User: The target is a bacterial ABM domain-containing protein, and the binder is an antibody Fv.

Target: MGTITIFARMSVEPENVPQVKPLAEEGCRAVRDQPGTLTYDWHYSDEHGTLVVLETYADSAAHIAHMQAEGHGEMMGSLMALIGSIEFYVLGEPTADHAAMLSAVPGAQFYSELANK

Starting design: VH: QVQLQQSGAEVKKPGESLKISCKGSGYDFTLFSIGWVRQMPGKGLEWMGIINPYNSKTRYSPSFQGQVTISADKSISTAYMQWSSLKASDTAMYYCARAPNLDFLIKGGFGVTQFDIWGQGTMVTVSS VL: DIQMTQSPSTLSASVGDRVTITCRASQSIKNKLAWYQQKPGKAPKLLIYQNSNLQSGVPSRFSGSESGTEFTLTISSLQPDDFATYYCQQYYGKYSTFGQGTKLEIK

Backbone model:
């Protein structure tokens, strides 16, 4: 199975960024113990008032393991209270179970690979 | 294939206990919640409650809180609904249904979602 | 509790007709609405989730839309297989609720 890439774009008011930063740092530390989490990058734009998170997983099982990791639901719950809106894109070929699980995520959209190098 | 197989029809008398089952196959049972829906004869669908089999957390509709017990045994991919004392008004069709699990997004929260796969139903008849 | 008021209770239509069925929520539920089809003696079947996302394997003649707290299921060209009872479900609240159903009958 190929890699799964998650692109999440969230509106975050500037006054909430100081509260988002420690959550991002906690998440980045947590993924050090997850060999199937290949990239996990958080970026914020003051100009656009948006947070972008780019994640790459070895496969569907790796992303499921990431979501089920201790503390992940707590971090996500805190983050969701600090954002206004979310775009959530799933890139690749998730397994049927993984795609069905992600169908509950607000605004989840699924994109199959068209090409790669 | 993904399916939920429910236990067979039951004919009971008022005051008797009953436990009906819902076995999932063809998918990872712990990644999804199982909800229960009542349909009284000639009536619509009623949401009764839901269980997350991974952690055994439950949530009940206020109309059914204290009336039934929902449980699961993840080692055999099975969810249950149980009555300690049946009433004639419990006569209905009971469906189990699979729902995507939202607990991975919500600390202490309990995601209620759409039911993407349904069991065939268990008819329960309670009469003197 | 969030109440879902479904209308009409019964709808008569002919094959080829465009059919609409409506659910009104007692408060905002954002897009947390699903539509189900149920035939006599059968379990419900998911048609639409998140208001407008078509479930895999469901024909494209089914669609969902919203205006405020009013949600509409549309069947663009009714087929013989579409005569059934339809239910909406909200899943925004702490507890989910169904509408009371709309029976779609052959005219």
């Amino acid at each position: 199975m190929g890699t799964i890439t998650i692109f999440a774009r969230m509106s975050v008011e500037p006054e909430n960024v100081p509260q988002v930063k420690p959550l991002a740092e906690e998440g980045c530390r947590a993924v050090r113990d997850q060999p199937g989490t290949l990239t996990y990058d958080w970026h914020y734009s003051d100009e656009h008032g948006t947070l972008v998170v780019l994640e790459t997983y070895a496969d569907s099982a790796a992303h499921i393991a990431h979501m089920q990791a201790e503390g992940h639901g707590e971090m996500m719950g805190s983050l969701m209270a600090l954002i206004g809106s979310i775009e959530f894109y799933v890139l690749g070929e998730p397994t049927a179970d993984h795609a069905a699980m992600l169908s509950a995520v607000p605004g989840a959209q699924f994109y199959s690979e068209l090409a790669n190098k | 294939q993904v399916q939920l197989q429910q236990s067979g029809a039951e004919v009971k008398k008022p005051g008797e206990s009953l436990k009906i089952s819902c076995k999932g196959s063809g998918y990872d049972f712990t990644l999804f919640s199982i909800g229960w829906v009542r349909q009284m004869p000639g009536k619509g669908l009623e949401w009764m409650g839901i269980i997350n089999p991974y952690n055994s957390k439950t949530r009940y509709s206020p109309s059914f809180q204290g009336q039934v017990t929902i449980s699961a045994d993840k080692s055999i991919s099975t969810a249950y609904m149980q009555w300690s004392s049946l009433k004639a008004s419990d006569t209905a069709m009971y469906y189990c249904a699979r729902a995507p699990n939202l607990d991975f997004l919500i600390k202490g929260g309990f995601g209620v979602t759409q039911f993407d796969i349904w069991g065939q139903g268990t008819m329960v008849t309670v009469s003197s | 509790d969030i109440q879902m008021t479904q209308s009409p209770s019964t709808l008569s239509a002919s094959v080829g007709d465009r059919v609409t069925i409506t659910c009104r929520a007692s408060q905002s539920i954002k897009n947390k609405l699903a539509w189900y089809q149920q035939k006599p003696g059968k379990a419900p079947k998911l048609l639409i989730y998140q208001n407008s996302n078509l479930q895999s394997g469901v024909p494209s003649r089914f669609s969902g839309s919203e205006s405020g707290t009013e949600f509409t299921l549309t069947i663009s060209s009714l087929q013989p297989d579409d005569f059934a009872t339809y239910y909406c479900q909200q899943y925004y609240g702490k507890y989910s609720t169904f509408g009371q159903g709309t029976k779609l009958e052959i005219k």

How does it sit?

Reply: All structures and binding effects here are computed, not measured. Numbering is sequential along each chain; HC and LC mark the antibody's heavy and light chains, and untagged residues are the target's.

CDR-H1 and CDR-H3 cover the helix running through D97, A100, M101 and A104, with CDR-H3 also reaching M67, H72 and E74. The light chain meets S103.

User: In CDR-H1, HC Y27 grazes D97, and HC F32 rests on D97, A100 and M101. Is binding gained or reduced with HC Y27S and HC F32W?

Reply: Sharply reduced, in the prediction. The mutant has no reliable pose. Tryptophan may be too large against that helix, though either substitution could be responsible.

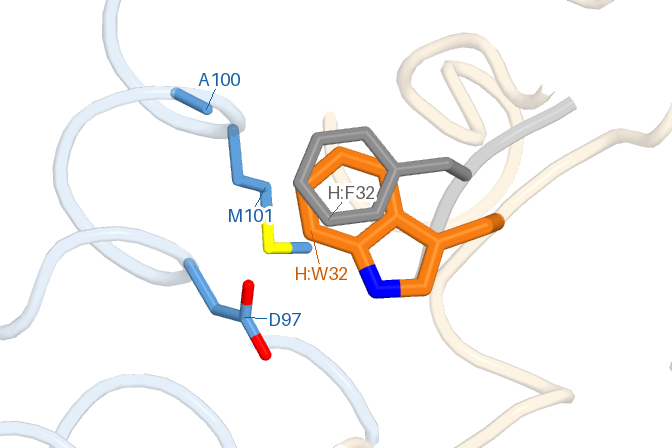
HC F32W beside D97, A100 and M101, with the old side chain gray, the new one orange and target residues blue. Each close-up shows one of several predicted models, with close polar atoms joined by dashes; the text follows the consensus of the predictions, so the two can differ.

User: LC K32 in CDR-L1 brushes P106, and framework LC Y49 lies against S103. How does a mutant with LC K32Y and LC Y49W bind?

Reply: More tightly, as modelled, so it becomes the working design. LC Y32 still only brushes P106, while LC W49 keeps S103 and adds F110. HC L102 takes over V105 from HC L105, and HC I106 gains M80. The broader aromatic ring plausibly helps, but the substitutions are not separated.

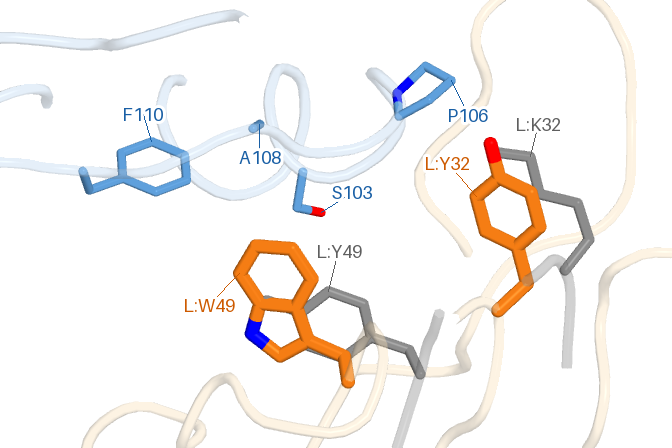
LC Y49W and LC K32Y with S103, P106, A108 and F110.

User: In CDR-H3, HC P100 contacts A100 and A104, and HC L102 contacts A104 and V105. Would HC P100Y and HC L102T, plus HC F32Y at the D97–M101 patch, give a firmer hold?

Reply: No, a far weaker one is predicted, without a dependable pose. All three add hydroxyls at largely nonpolar contacts, and tyrosine may crowd the proline's space.

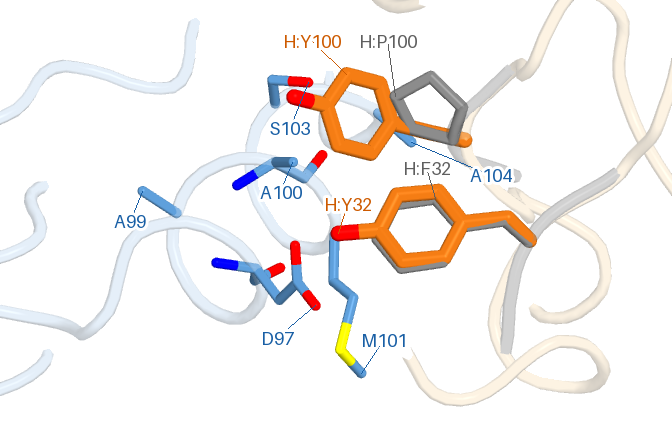
HC F32Y and HC P100Y overlaid on the earlier pose near D97, A100, M101 and A104.

User: In CDR-H3, HC I106 touches M76 and M80, and HC T113 skims A104. If the working design acquires HC I106V and HC T113F, with HC F32K at that same patch, which way does binding move?

Reply: Steeply downward, the prediction says, and no pose is convincing. Lysine could in principle pair with D97, but losing the ring over A100 and M101 may cost more. The other substitutions cloud that reading.

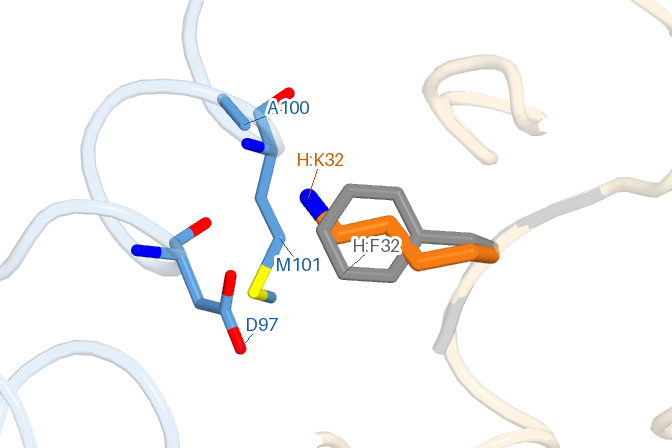
HC F32K overlaid on the earlier pose beside D97, A100 and M101.

User: HC R98 in CDR-H3 forms a salt bridge with D97, while HC F32 and HC P100 share A100. After HC F32Y, HC R98K and HC P100Q, does binding go down?

Reply: Yes, predicted binding falls a long way, leaving the pose uncertain. Tryptophan, tyrosine and lysine at HC 32 all share this result, suggesting a close fit for phenylalanine, though none comes alone.

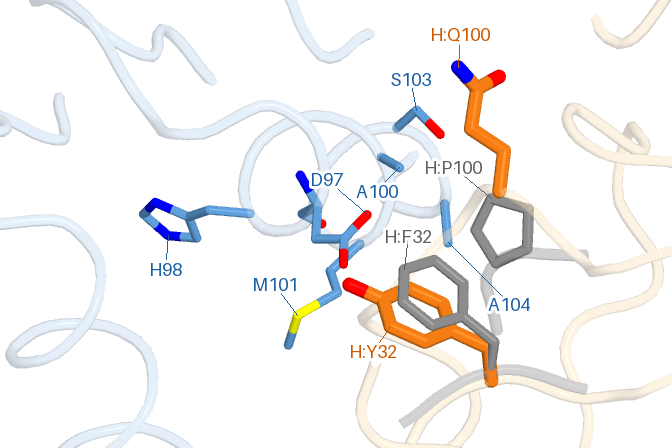
HC F32Y and HC P100Q overlaid on the earlier pose near D97, A100, M101 and A104.

User: In CDR-H3, HC A99 has no stable contact, HC L105 touches M67, and HC T113 skims A104. Should I expect HC A99S, HC L105F and HC T113N to change binding?

Reply: Expect a change for the better; this is the new working design. HC F105 reaches M67, H72, M76, F88 and V105, while the other two add no contacts. The ring probably fills a mostly hydrophobic pocket better than leucine, though its effect is not isolated. LC Q50 loses backbone hydrogen bonds to V105 and G107.

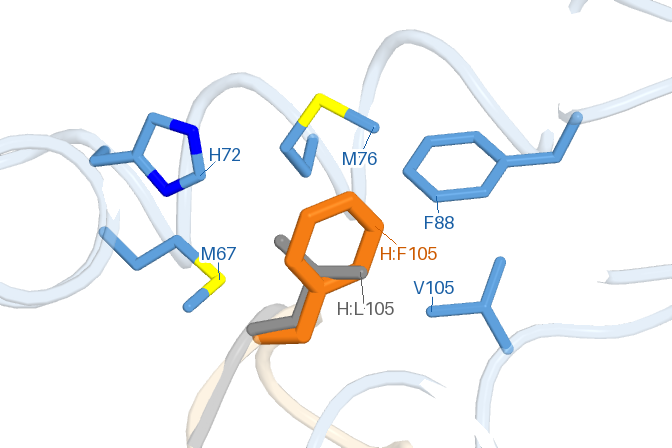
HC L105F among M67, H72, M76, F88 and V105.

User: In CDR-H1, HC D28 grazes Q68 and HC L31 touches M101; HC P100 sits on A100 and A104. Is binding gained or reduced with HC D28G, HC L31I and HC P100S?

Reply: Greatly reduced, by prediction. The pose shifts: HC G28 hydrogen-bonds through its backbone to D97, HC I31 meets I64 and D97, and HC S100 bonds to M101's backbone. However, the HC R98 salt bridge goes, and HC F104 leaves M67 and Q68. Proline may be needed to hold the loop's shape.

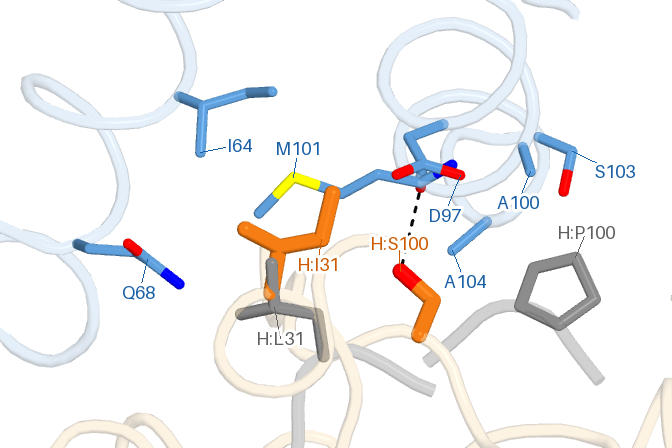
HC L31I and HC P100S with I64, D97, M101 and A104.

User: HC R98 pairs with D97, and LC Q50 in CDR-L2 hydrogen-bonds to S103's backbone. How does HC R98H with LC Q50I compare?

Reply: It is modelled to bind much more weakly. In a shifted pose, HC H98 has no lasting contact, LC I50 leans on P106, and HC Q114 loses its hydrogen bond to S103. Short, mostly neutral histidine and nonpolar isoleucine seem unable to replace those polar links.

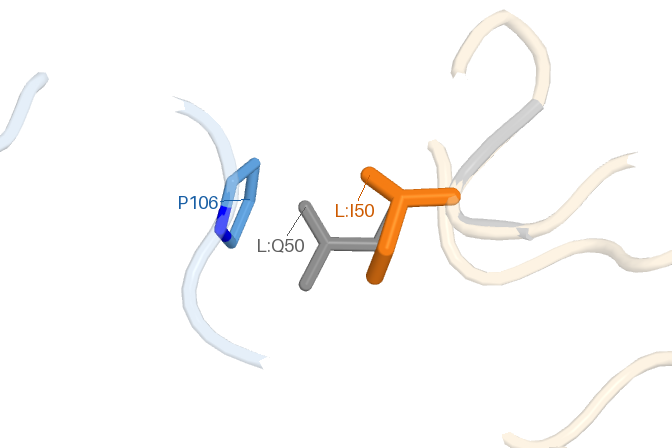
LC Q50I beside P106, with the old binder overlaid on the new pose.

User: In CDR-H3, HC N101 brushes A104 and HC Q114 bonds to S103. Would HC N101P and HC Q114H grip more firmly?

Reply: No, far less firmly in the model. HC P101 still brushes A104, but HC H114 loses S103. The salt bridge and HC I106's methionine contacts also disappear, despite new CDR-H1 contacts. An extra proline may distort the loop.

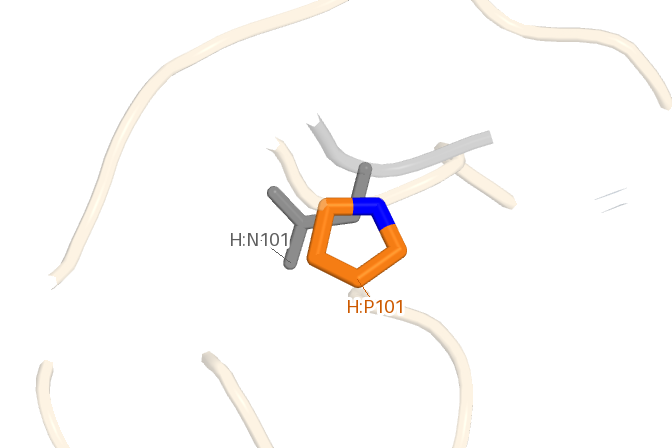
HC N101P, with no target residue close enough to draw.

User: HC F104 in CDR-H3 covers M67, Q68 and M101, HC D28 grazes Q68, and LC Q50 bonds to S103. Where would HC D28F, HC F104L and LC Q50E move binding?

Reply: Far downward, as computed, with no trustworthy pose. Leucine offers the methionines less surface, and glutamate cannot donate a hydrogen bond, but contacts cannot apportion the loss.

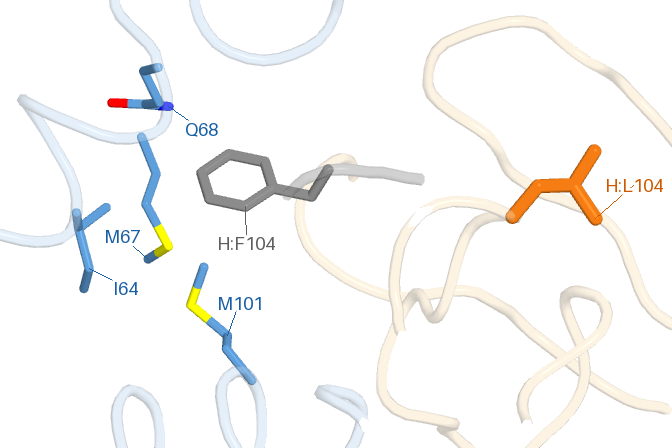
HC F104L overlaid on the earlier pose near I64, M67, Q68 and M101.

User: HC P100 rests on A100 and A104, and HC F105 fills the pocket by F88. Does binding drop after HC P100I and HC F105Y?

Reply: Yes, the predicted drop is large. The pose moves and the salt bridge breaks. HC I100 contacts M101 and A104, while HC Y105 keeps only V105. The pocket may disfavor a hydroxyl, although every mutant lacking HC P100 also fares badly.

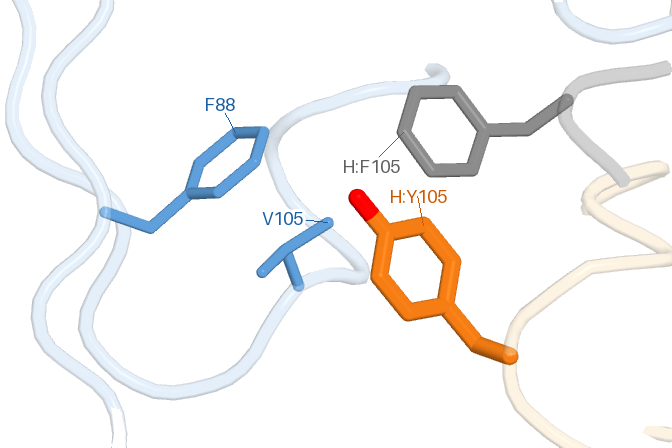
HC F105Y by F88 and V105, with the old binder overlaid on the new pose.

User: HC L102 lies on A104 and V105, and LC Q50 bonds to S103. Should HC L102A with LC Q50E leave binding intact?

Reply: No, expect it to worsen. HC A102 only grazes A104, and LC E50 bonds to G107's backbone instead. Lost hydrophobic contact and the changed hydrogen bond could both contribute.

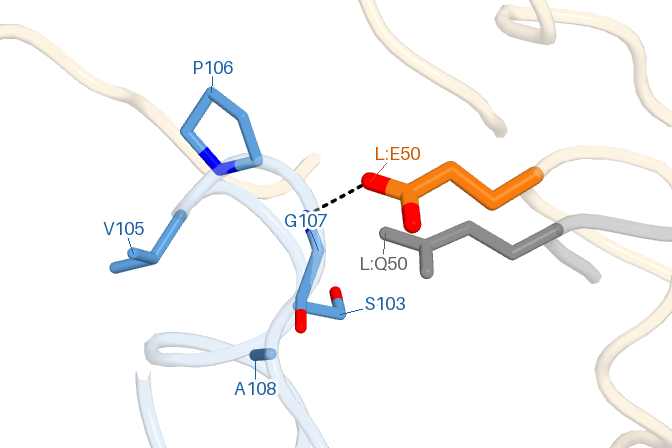
LC Q50E near S103, V105, P106 and G107.

User: HC G26 in CDR-H1 skims D97, HC L31 touches M101, and HC F104 spans M67, Q68 and M101. Do HC G26L, HC L31I and HC F104L gain or reduce binding?

Reply: They reduce predicted binding. The CDR-H1 pair keep their contacts, but HC L104 retains only Q68, and HC F105 loses V105. Leucine seems a poor stand-in for the ring between the methionines.

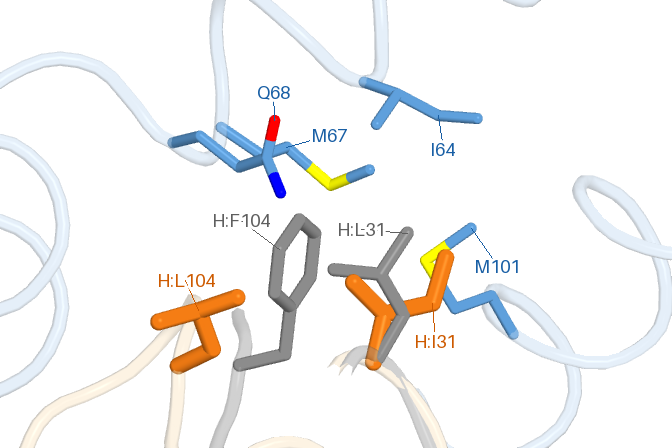
HC F104L and HC L31I with I64, M67, Q68 and M101.

User: HC R98 pairs with D97, HC F104 spans M67, Q68 and M101, and LC W49 covers S103 and F110. How does a mutant with HC R98K, HC F104W and LC W49M bind?

Reply: Much more weakly, in the prediction. HC W104 keeps both methionines and trades Q68 for the target's L102. HC K98 merely grazes A100, LC M49 has no consistent contact, and HC Q114 loses S103. Retaining the charge apparently does not suffice for the salt bridge, and losing the LC ring probably adds to the cost.

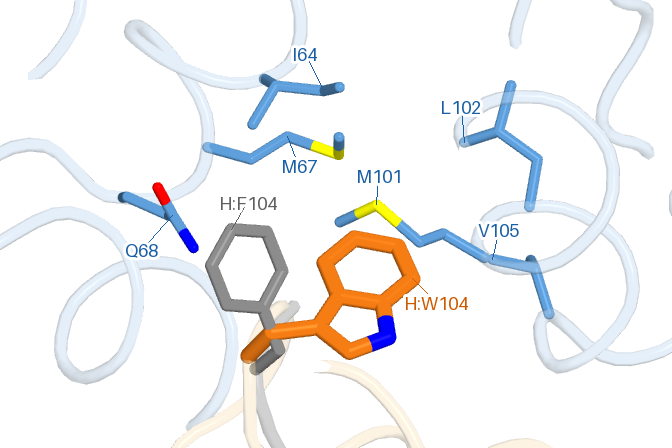
HC F104W with M67, Q68, M101 and the target's L102.

User: Which design is best overall?

Reply: The one carrying LC K32Y, LC Y49W, HC A99S, HC L105F and HC T113N. Its predicted binding is far better than the start's, with moderate confidence in the interface.

Final design: VH: QVQLQQSGAEVKKPGESLKISCKGSGYDFTLFSIGWVRQMPGKGLEWMGIINPYNSKTRYSPSFQGQVTISADKSISTAYMQWSSLKASDTAMYYCARSPNLDFFIKGGFGVNQFDIWGQGTMVTVSS VL: DIQMTQSPSTLSASVGDRVTITCRASQSIKNYLAWYQQKPGKAPKLLIWQNSNLQSGVPSRFSGSESGTEFTLTISSLQPDDFATYYCQQYYGKYSTFGQGTKLEIK

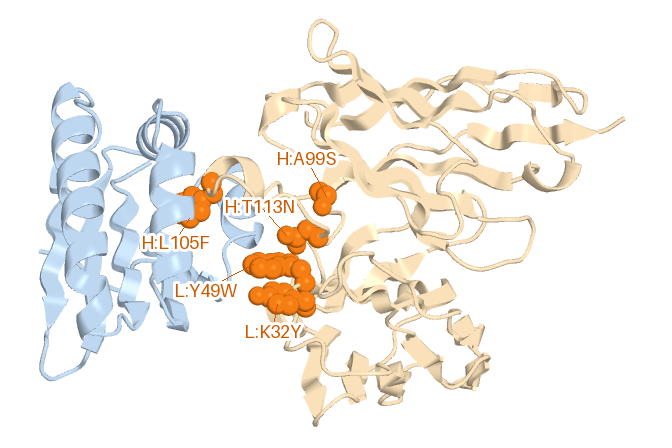
The final complex, with the target pale blue, the binder pale orange and side chains differing from the start as orange spheres.

User: What does this target want from a binder?

Reply: The predictions favor hydrophobic coverage with a few polar anchors, though combined substitutions leave each position's role an inference. Phenylalanine suits HC 32 over A100 and M101, HC 104 between M67 and M101, and HC 105 in the pocket by M76 and F88. Tryptophan at LC 49 reaches F110. Proline at HC 100 and leucine at HC 102 fit around A104, and isoleucine at HC 106 covers M76 and M80.

The favored anchors are HC R98 for D97, glutamines at HC 114 and LC 50 for S103, and HC K107's backbone for G73. The predictions discourage hydroxyls on the contact phenylalanines, smaller side chains at HC 102 or HC 104, replacing HC P100, and giving up the salt bridge.